A nanobody against a heavy-metal-associated domain protein

The target was a heavy-metal-associated domain-containing protein from Promicromonospora, and the sequence used may represent a single domain. Its site spanned a helix, the neighbouring strands and their loops.

Target sequence: MRTTELYVNTGTCEHCRRALFTELSAVPGVWRVRIDATSGLVTFRTLSPVDRTRVETAVTDAGFEVRAWR

Starting nanobody: QVQLVESGGGSVQAGGSLRLSCAASGQTSGIISAGWFRQAPGKEREGVAALNIYKGTTYYADSVKGRFTVSLDNAKNTVYLQMNSLKPEDTALYYCAAEVPRDYSGKYYDADEYWGQGTQVTVSA

Backbone model:
Amino acid sequence: MRTTELYVNTGTCEHCRRALFTELSAVPGVWRVRIDATSGLVTFRTLSPVDRTRVETAVTDAGFEVRAWR
Amino acid sequence: QVQLVESGGGSVQAGGSLRLSCAASGQTSGIISAGWFRQAPGKEREGVAALNIYKGTTYYADSVKGRFTVSLDNAKNTVYLQMNSLKPEDTALYYCAAEVPRDYSGKYYDADEYWGQGTQVTVSA
């Protein structure tokens, strides 16, 4: 399994973080989602290579914006 | 707290089928995803199949796509892995895992991860 990291916008609420976790966890092959509310760092594991576009769509569907991939 | 118990493993000839079960007990209403992993001797554990309960989306490793099917029986709190057209390369210890999301006082949103003990699948040529 490979760890993937990205940053999202900060200043989020609990409902917002739950929505982000839920949307990302629904992306096929995404496992172990973690959201750091202070830094906006999102980490997750991929069971196989995952299309970044699918991840970005999940982030946008949750009401967030991808600021950077790491 | 969640407990996971796998069953249904065994020995079969190549081309055969097996159905694995993962029965969940405890505080199961919080499970958002469940999946099957496997580990063959001398190899790293790999994801085989997973199901997201919220959206119903599924994941399959390329090596099993078209042969394995993951499914859920909500009434029994049980996740299944139907394994068809088995190959010797599928020989491994198969584990069930589940994730329960958790908010750590507004600082982190993460998941508790639960694992079963594993069930052996052996496929002979």

All structures and binding outcomes here were computed rather than measured. In the starting model, the binder's CDR3 ran along target residues R32 to A37 and reached the helix at target R17 and F21. CDR2 covered target T22 to G29, while framework F37 lay against target M1, W31 and L47. Each variant was made from, and compared with, the best binder so far, called the parent sequence. Residues not marked as the target's belong to the binder.

1. I32L/S33G/E99D, written as I32→L/S33→G/E99→D, was predicted to be strongly affinity-reducing. E99 had rested against target R32 and hydrogen-bonded to its backbone, whereas the shorter aspartate reached only target W31. L32 kept target F21 but lost T22, and G33 all but left target W31. Reduced reach was a plausible cause, though no single edit could be blamed.

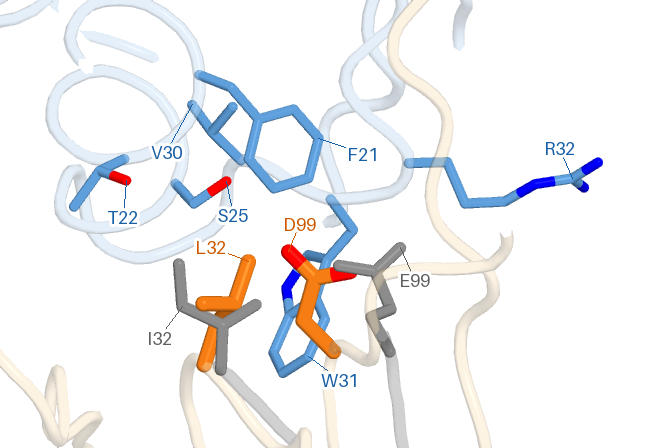
E99→D and I32→L are shown near target F21, T22, W31 and R32, with old side chains gray, new ones orange and target residues blue. Dashes in these pictures mark polar contacts in a single prediction; the text counts only contacts that most of the models share.

2. Predicted affinity after A34→Q/Y59→L fell sharply. Y59 had lain across target P28, G29, L47 and S48, hydrogen-bonding to the L47 backbone, while A34 had only grazed target W31. Leucine has no hydroxyl to offer such a bond, but the variant could not be placed reliably on the target, so its contacts gave no explanation.

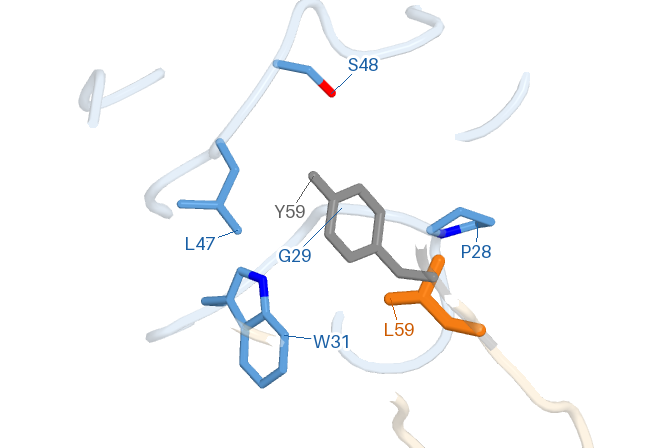
Y59→L is shown with target P28, G29, L47 and S48.

3. Modelled engagement by the N52→D/Y108→S/D110→N variant waned greatly. D52 lacked the asparagine's hydrogen bond to the target S25 backbone, perhaps because a carboxylate cannot donate one. S108 gave up the tyrosine's packing against target R34 and D36. N110 still touched target R34, but the salt bridges to target R32 and R34 were gone. The costs of these losses could not be separated.

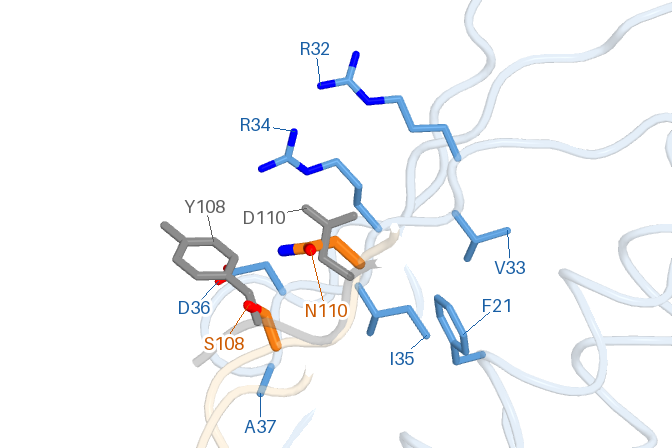
D110→N and Y108→S are shown with target R32, R34 and D36.

4. Against the parent sequence, T58→I/D110→Y was predicted to bind more strongly. Position 58 only brushed target P28 before and after. Y110 surrendered the aspartate's salt bridges but stayed against target R34, whose flat, charged group can suit an aromatic ring. Binder A111 gained a backbone hydrogen bond with target V33, and A50 met target W31. The salt bridges thus appeared dispensable, and both edits were carried forward.

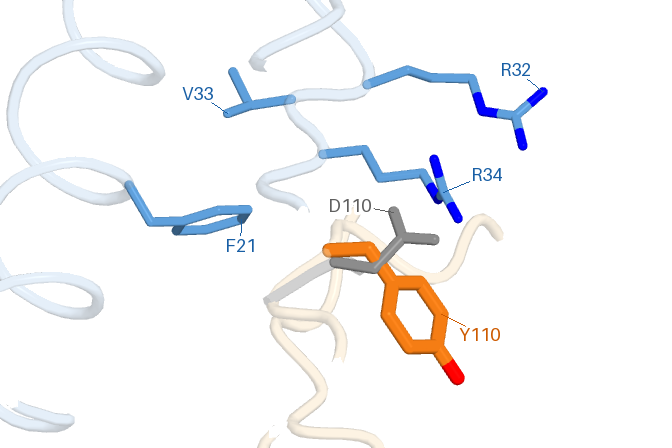
D110→Y is shown with target F21, R32, V33 and R34.

5. Following P101→W/Y108→Q/E113→Q, the binder was expected to bind less tightly. W101 added target R18 to the existing contact with target F21, and Q108 traded ring packing for a hydrogen bond to target D36. Q113 stayed beside target W31 and R32 but lost the hydrogen bond to the first and the salt bridge to the second. Removing an acid from this arginine-rich surface may have outweighed the gains.

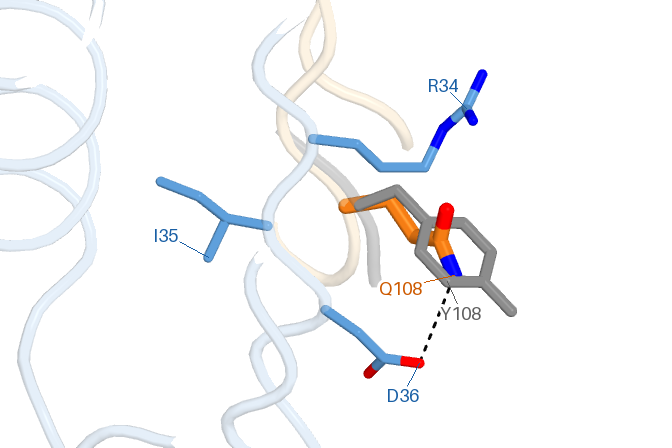
Y108→Q is shown with target R34, I35 and D36.

6. The prediction for I32→V/Y59→V was a loss of affinity. V32 touched target F21 as isoleucine had. V59 retained target P28, G29 and L47, but neither reached S48 nor bonded to the L47 backbone. Elsewhere, K55 lost its salt bridge to target E23. Valine was probably too small to replace the tyrosine across these loops.

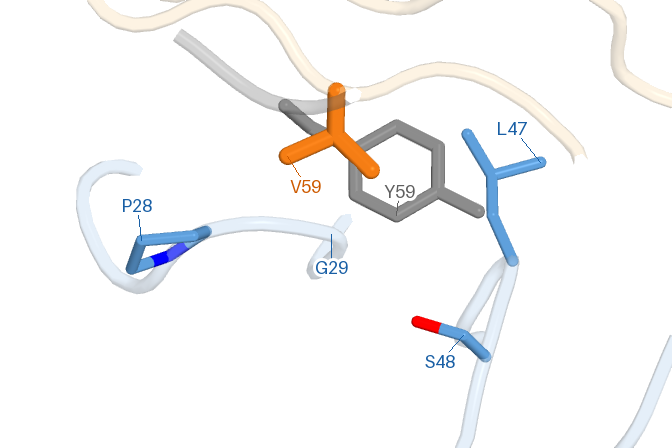
Y59→V is shown with target P28, G29, L47 and S48.

7. Computed affinity after G35→V/Y110→N/A111→L was much reduced. V35 gained contact with target L47, and N110 hydrogen-bonded to target R34. L111 still lay against target F21 and R32, but its backbone no longer paired with target V33. A bulky residue at 111 may have displaced the main chain, although removing the ring at 110 could also have contributed.

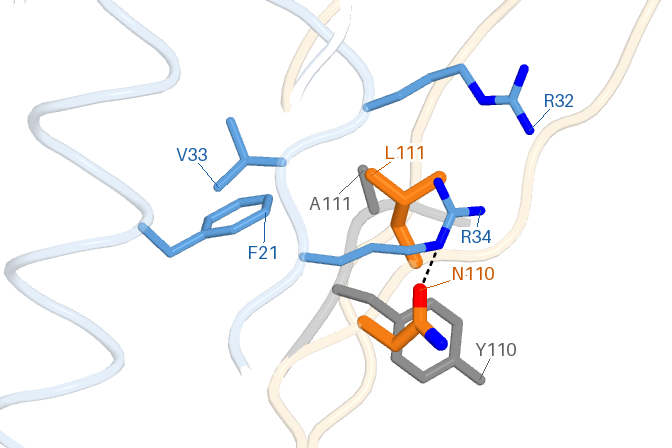
A111→L and Y110→N are shown with target F21, R32, V33 and R34.

8. Predicted engagement by the I32→M/K107→Y/A111→S variant intensified. K107 had offered only a backbone hydrogen bond with target A37. Y107 kept it and added packing against target R17, A37 and T38, while M32 extended from target F21 to S25. These additions plausibly outweighed the retreat of S111, which lost the alanine's packing and its bond to target V33. All three edits entered the parent sequence.

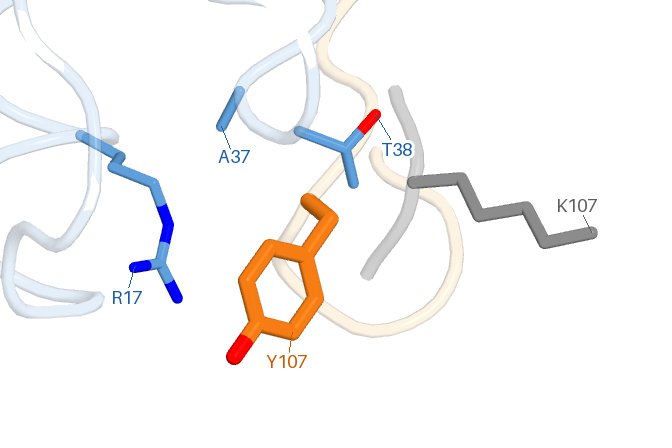
K107→Y is shown with target R17, A37 and T38.

9. Compared with the parent sequence, N52→V/T57→W/Y59→I was modelled as far weaker. N52 and T57 had hydrogen-bonded to the backbone of target S25 and A26, respectively, and neither replacement did so. W57 leaned on target A26 and P28, while I59 fell short of target L47 and S48. The exposed backbone at this helix end seemed to favor small polar partners over hydrophobic ones.

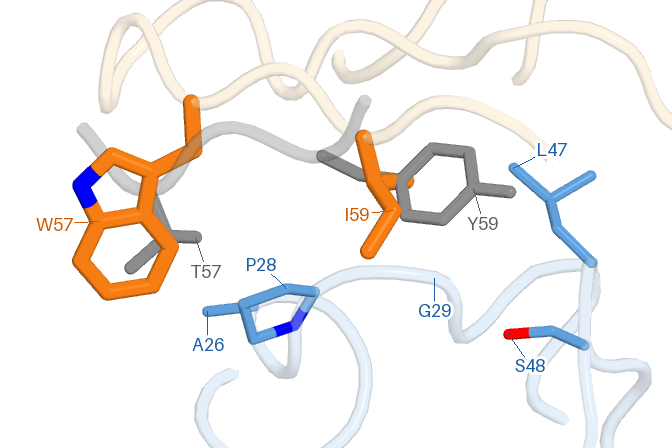
Y59→I and T57→W are shown with target A26, P28, G29, L47 and S48.

10. Following E99→L/D103→V, the binder was expected to hold the target more tightly. L99 exchanged a hydrogen bond to the target R32 backbone for packing against that residue, and kept target W31. Leucine plausibly suited the indole ring and the arginine's aliphatic stem. V103 lost a salt bridge to target R18 and found no lasting partner, so its contacts did not explain the gain. Both edits were kept.

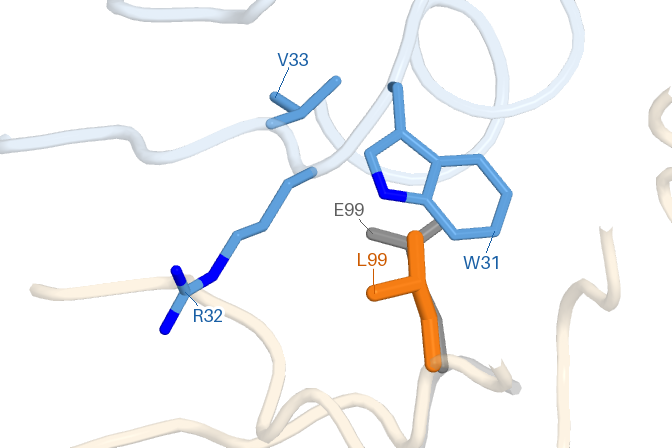
E99→L is shown with target W31, R32 and V33.

11. K55→M/Y109→D/Y110→F was computed to be strongly affinity-reducing. M55 lost the salt bridge to target E23. D109 preserved the backbone pairing with target I35 and contact with F21, but no longer covered target R17 and R18, and nearby Y107 lost its packing too. F110 met target R34 as tyrosine had, making the other two edits likelier causes.

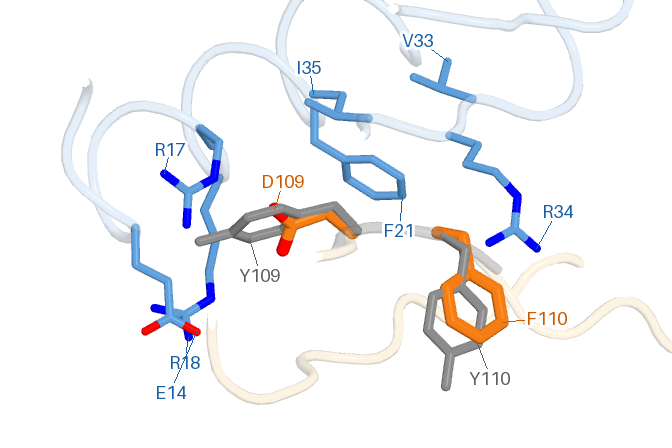
Y109→D and Y110→F are shown with target R17, R18, F21, R34 and I35.

12. Predicted affinity after G106→T/Y110→W was essentially unchanged. T106 kept the backbone hydrogen bond to target R17, bonded to it through the side chain as well, and touched target E14. W110 took the tyrosine's place against target R34. The added contacts brought no evident benefit, and the parent sequence stood.

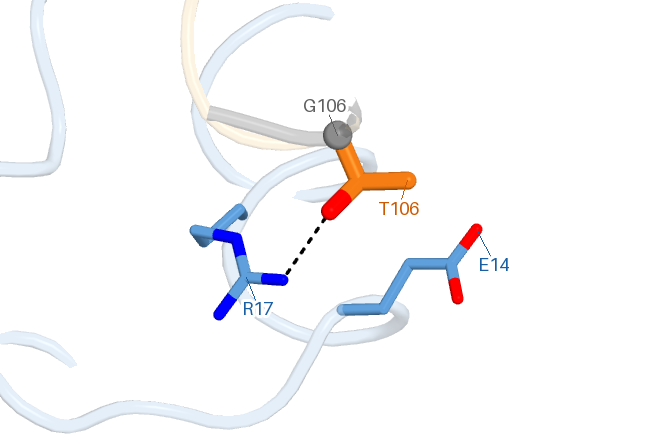
G106→T is shown with target E14 and R17.

13. Modelled engagement by the M32→E/Y54→W/Y108→I variant persisted at about the same level. E32 largely withdrew from target F21 and S25, while W54 spread from target T22 onto those same residues, possibly compensating. I108 rested on target D36 as tyrosine had, suggesting that a ring was not essential there. The edits were not retained.

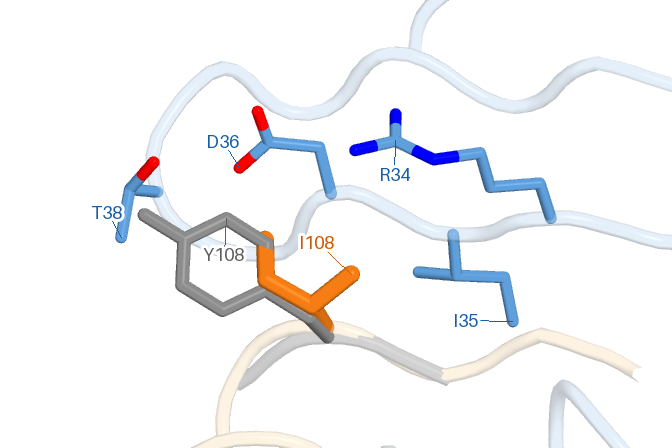
Y108→I is shown with target R34, I35, D36 and T38.

14. Against the parent sequence, G35→F/G106→D was roughly equivalent in predicted affinity. F35 reached target W31 and L47, but S33 and A50 lost contact with that tryptophan, suggesting that packing was merely redistributed. D106 kept the backbone bond to target R17 while bringing its negative charge near target E14. Neither edit was carried forward.

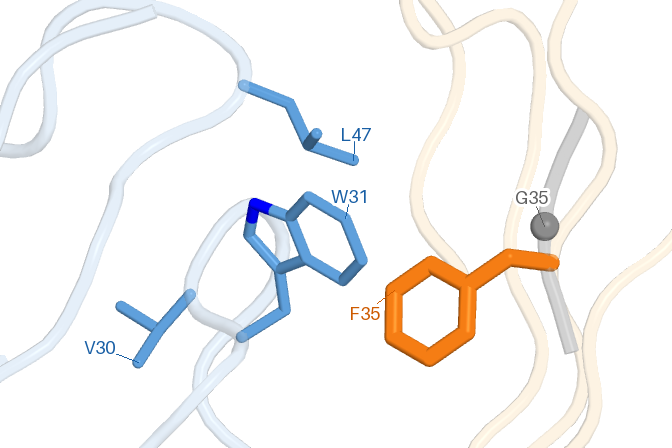
G35→F is shown with target V30, W31 and L47.

15. Following Y107→T/S111→I, binding was expected to be less tight. T107 kept the backbone bond with target A37 but lost the ring's packing against target R17, A37 and T38. I111 pressed on target F21 and R32, while M32 and E113 lost their respective packing there. The result was consistent with a useful ring at 107, crowding at 111, or both.

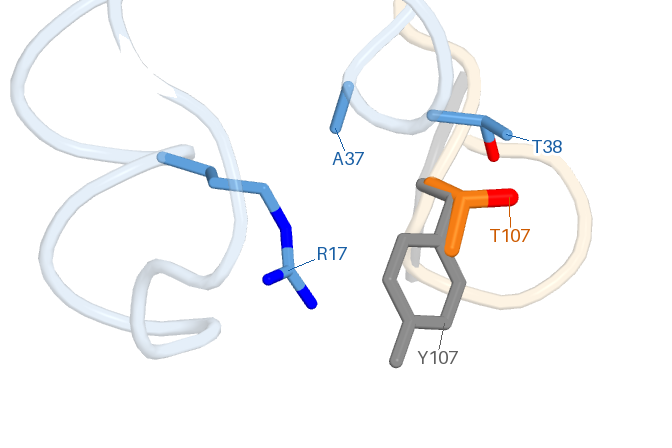
Y107→T is shown with target R17, A37 and T38.

16. The prediction for T57→R/A97→M/G106→L was a large loss of affinity. R57 touched target A26 without the threonine's hydrogen bond to its backbone, and Y59 lost its bond to target L47 and contact with S48. M97 settled against target W31, while L99 lost target R32. L106 preserved the backbone bond to target R17, pointing tentatively to the edits at 57 or 97.

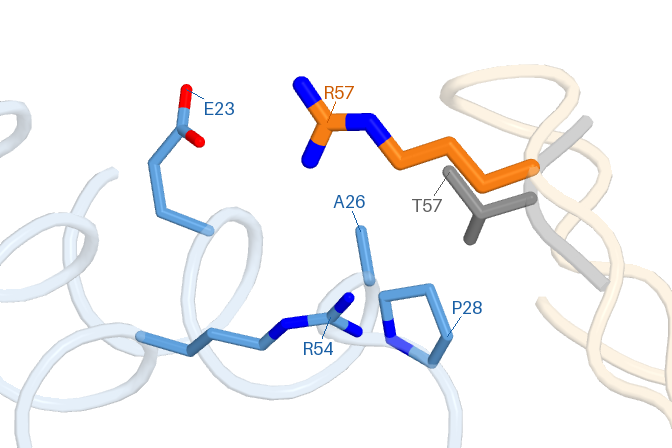
T57→R is shown with target E23, A26 and P28.

17. Computed affinity after S33→L/G106→W stayed about the same. L33 contacted target W31 as serine had. W106 kept the backbone bond to target R17 and reached T38, but Y107 lost its packing against target R17. Gains and losses may have cancelled, and the parent sequence was retained.

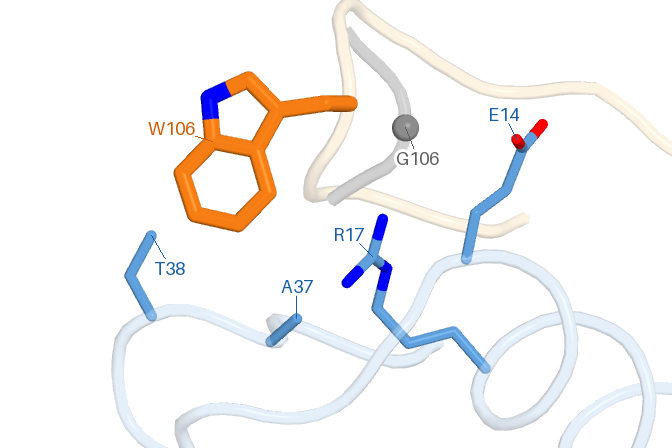
G106→W is shown with target E14, R17, A37 and T38.

The best design was variant 10, which carried I32→M/T58→I/E99→L/D103→V/K107→Y/D110→Y/A111→S. It was predicted to bind far better than the starting nanobody, and its interface was modelled with confidence.

Final nanobody: QVQLVESGGGSVQAGGSLRLSCAASGQTSGIMSAGWFRQAPGKEREGVAALNIYKGTIYYADSVKGRFTVSLDNAKNTVYLQMNSLKPEDTALYYCAALVPRVYSGYYYYSDEYWGQGTQVTVSA

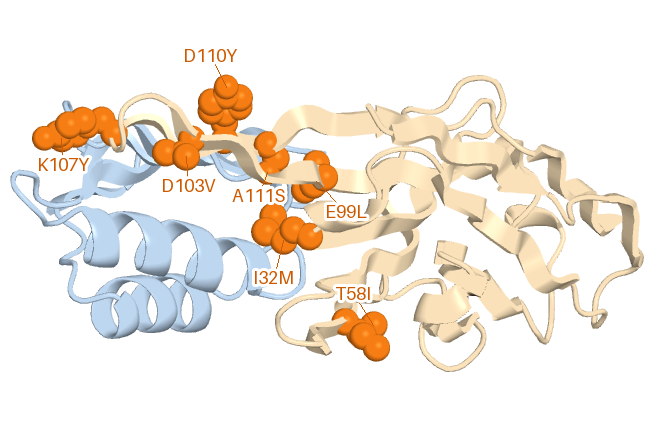
The final complex is shown with the target pale blue, the binder pale orange and side chains that differ from the start as orange spheres.

Because edits always came in groups, the preferences of single positions remained inferences. In CDR3, the predictions favored aromatic side chains against the target's arginines: Y107 at target R17, Y109 across target R17, R18 and F21, and a ring at 110 on target R34. They also favored leucine at 99 against target W31 and R32, a small residue at 111 and an acid at 113. In CDR2, they favored N52 and T57 as hydrogen-bond partners for the target backbone, K55 opposite target E23, and Y59 spanning the loops at target P28 and L47.

Position 106 tolerated varied side chains, probably because it bonded through its backbone, and extra bulk at 33 or 35 brought no evident gain. The predictions argued against replacing Y59 with an aliphatic residue, removing the polar contacts of CDR2, shortening 99 to aspartate, stripping the rings from 107 or 109, and placing a bulky side chain at 111.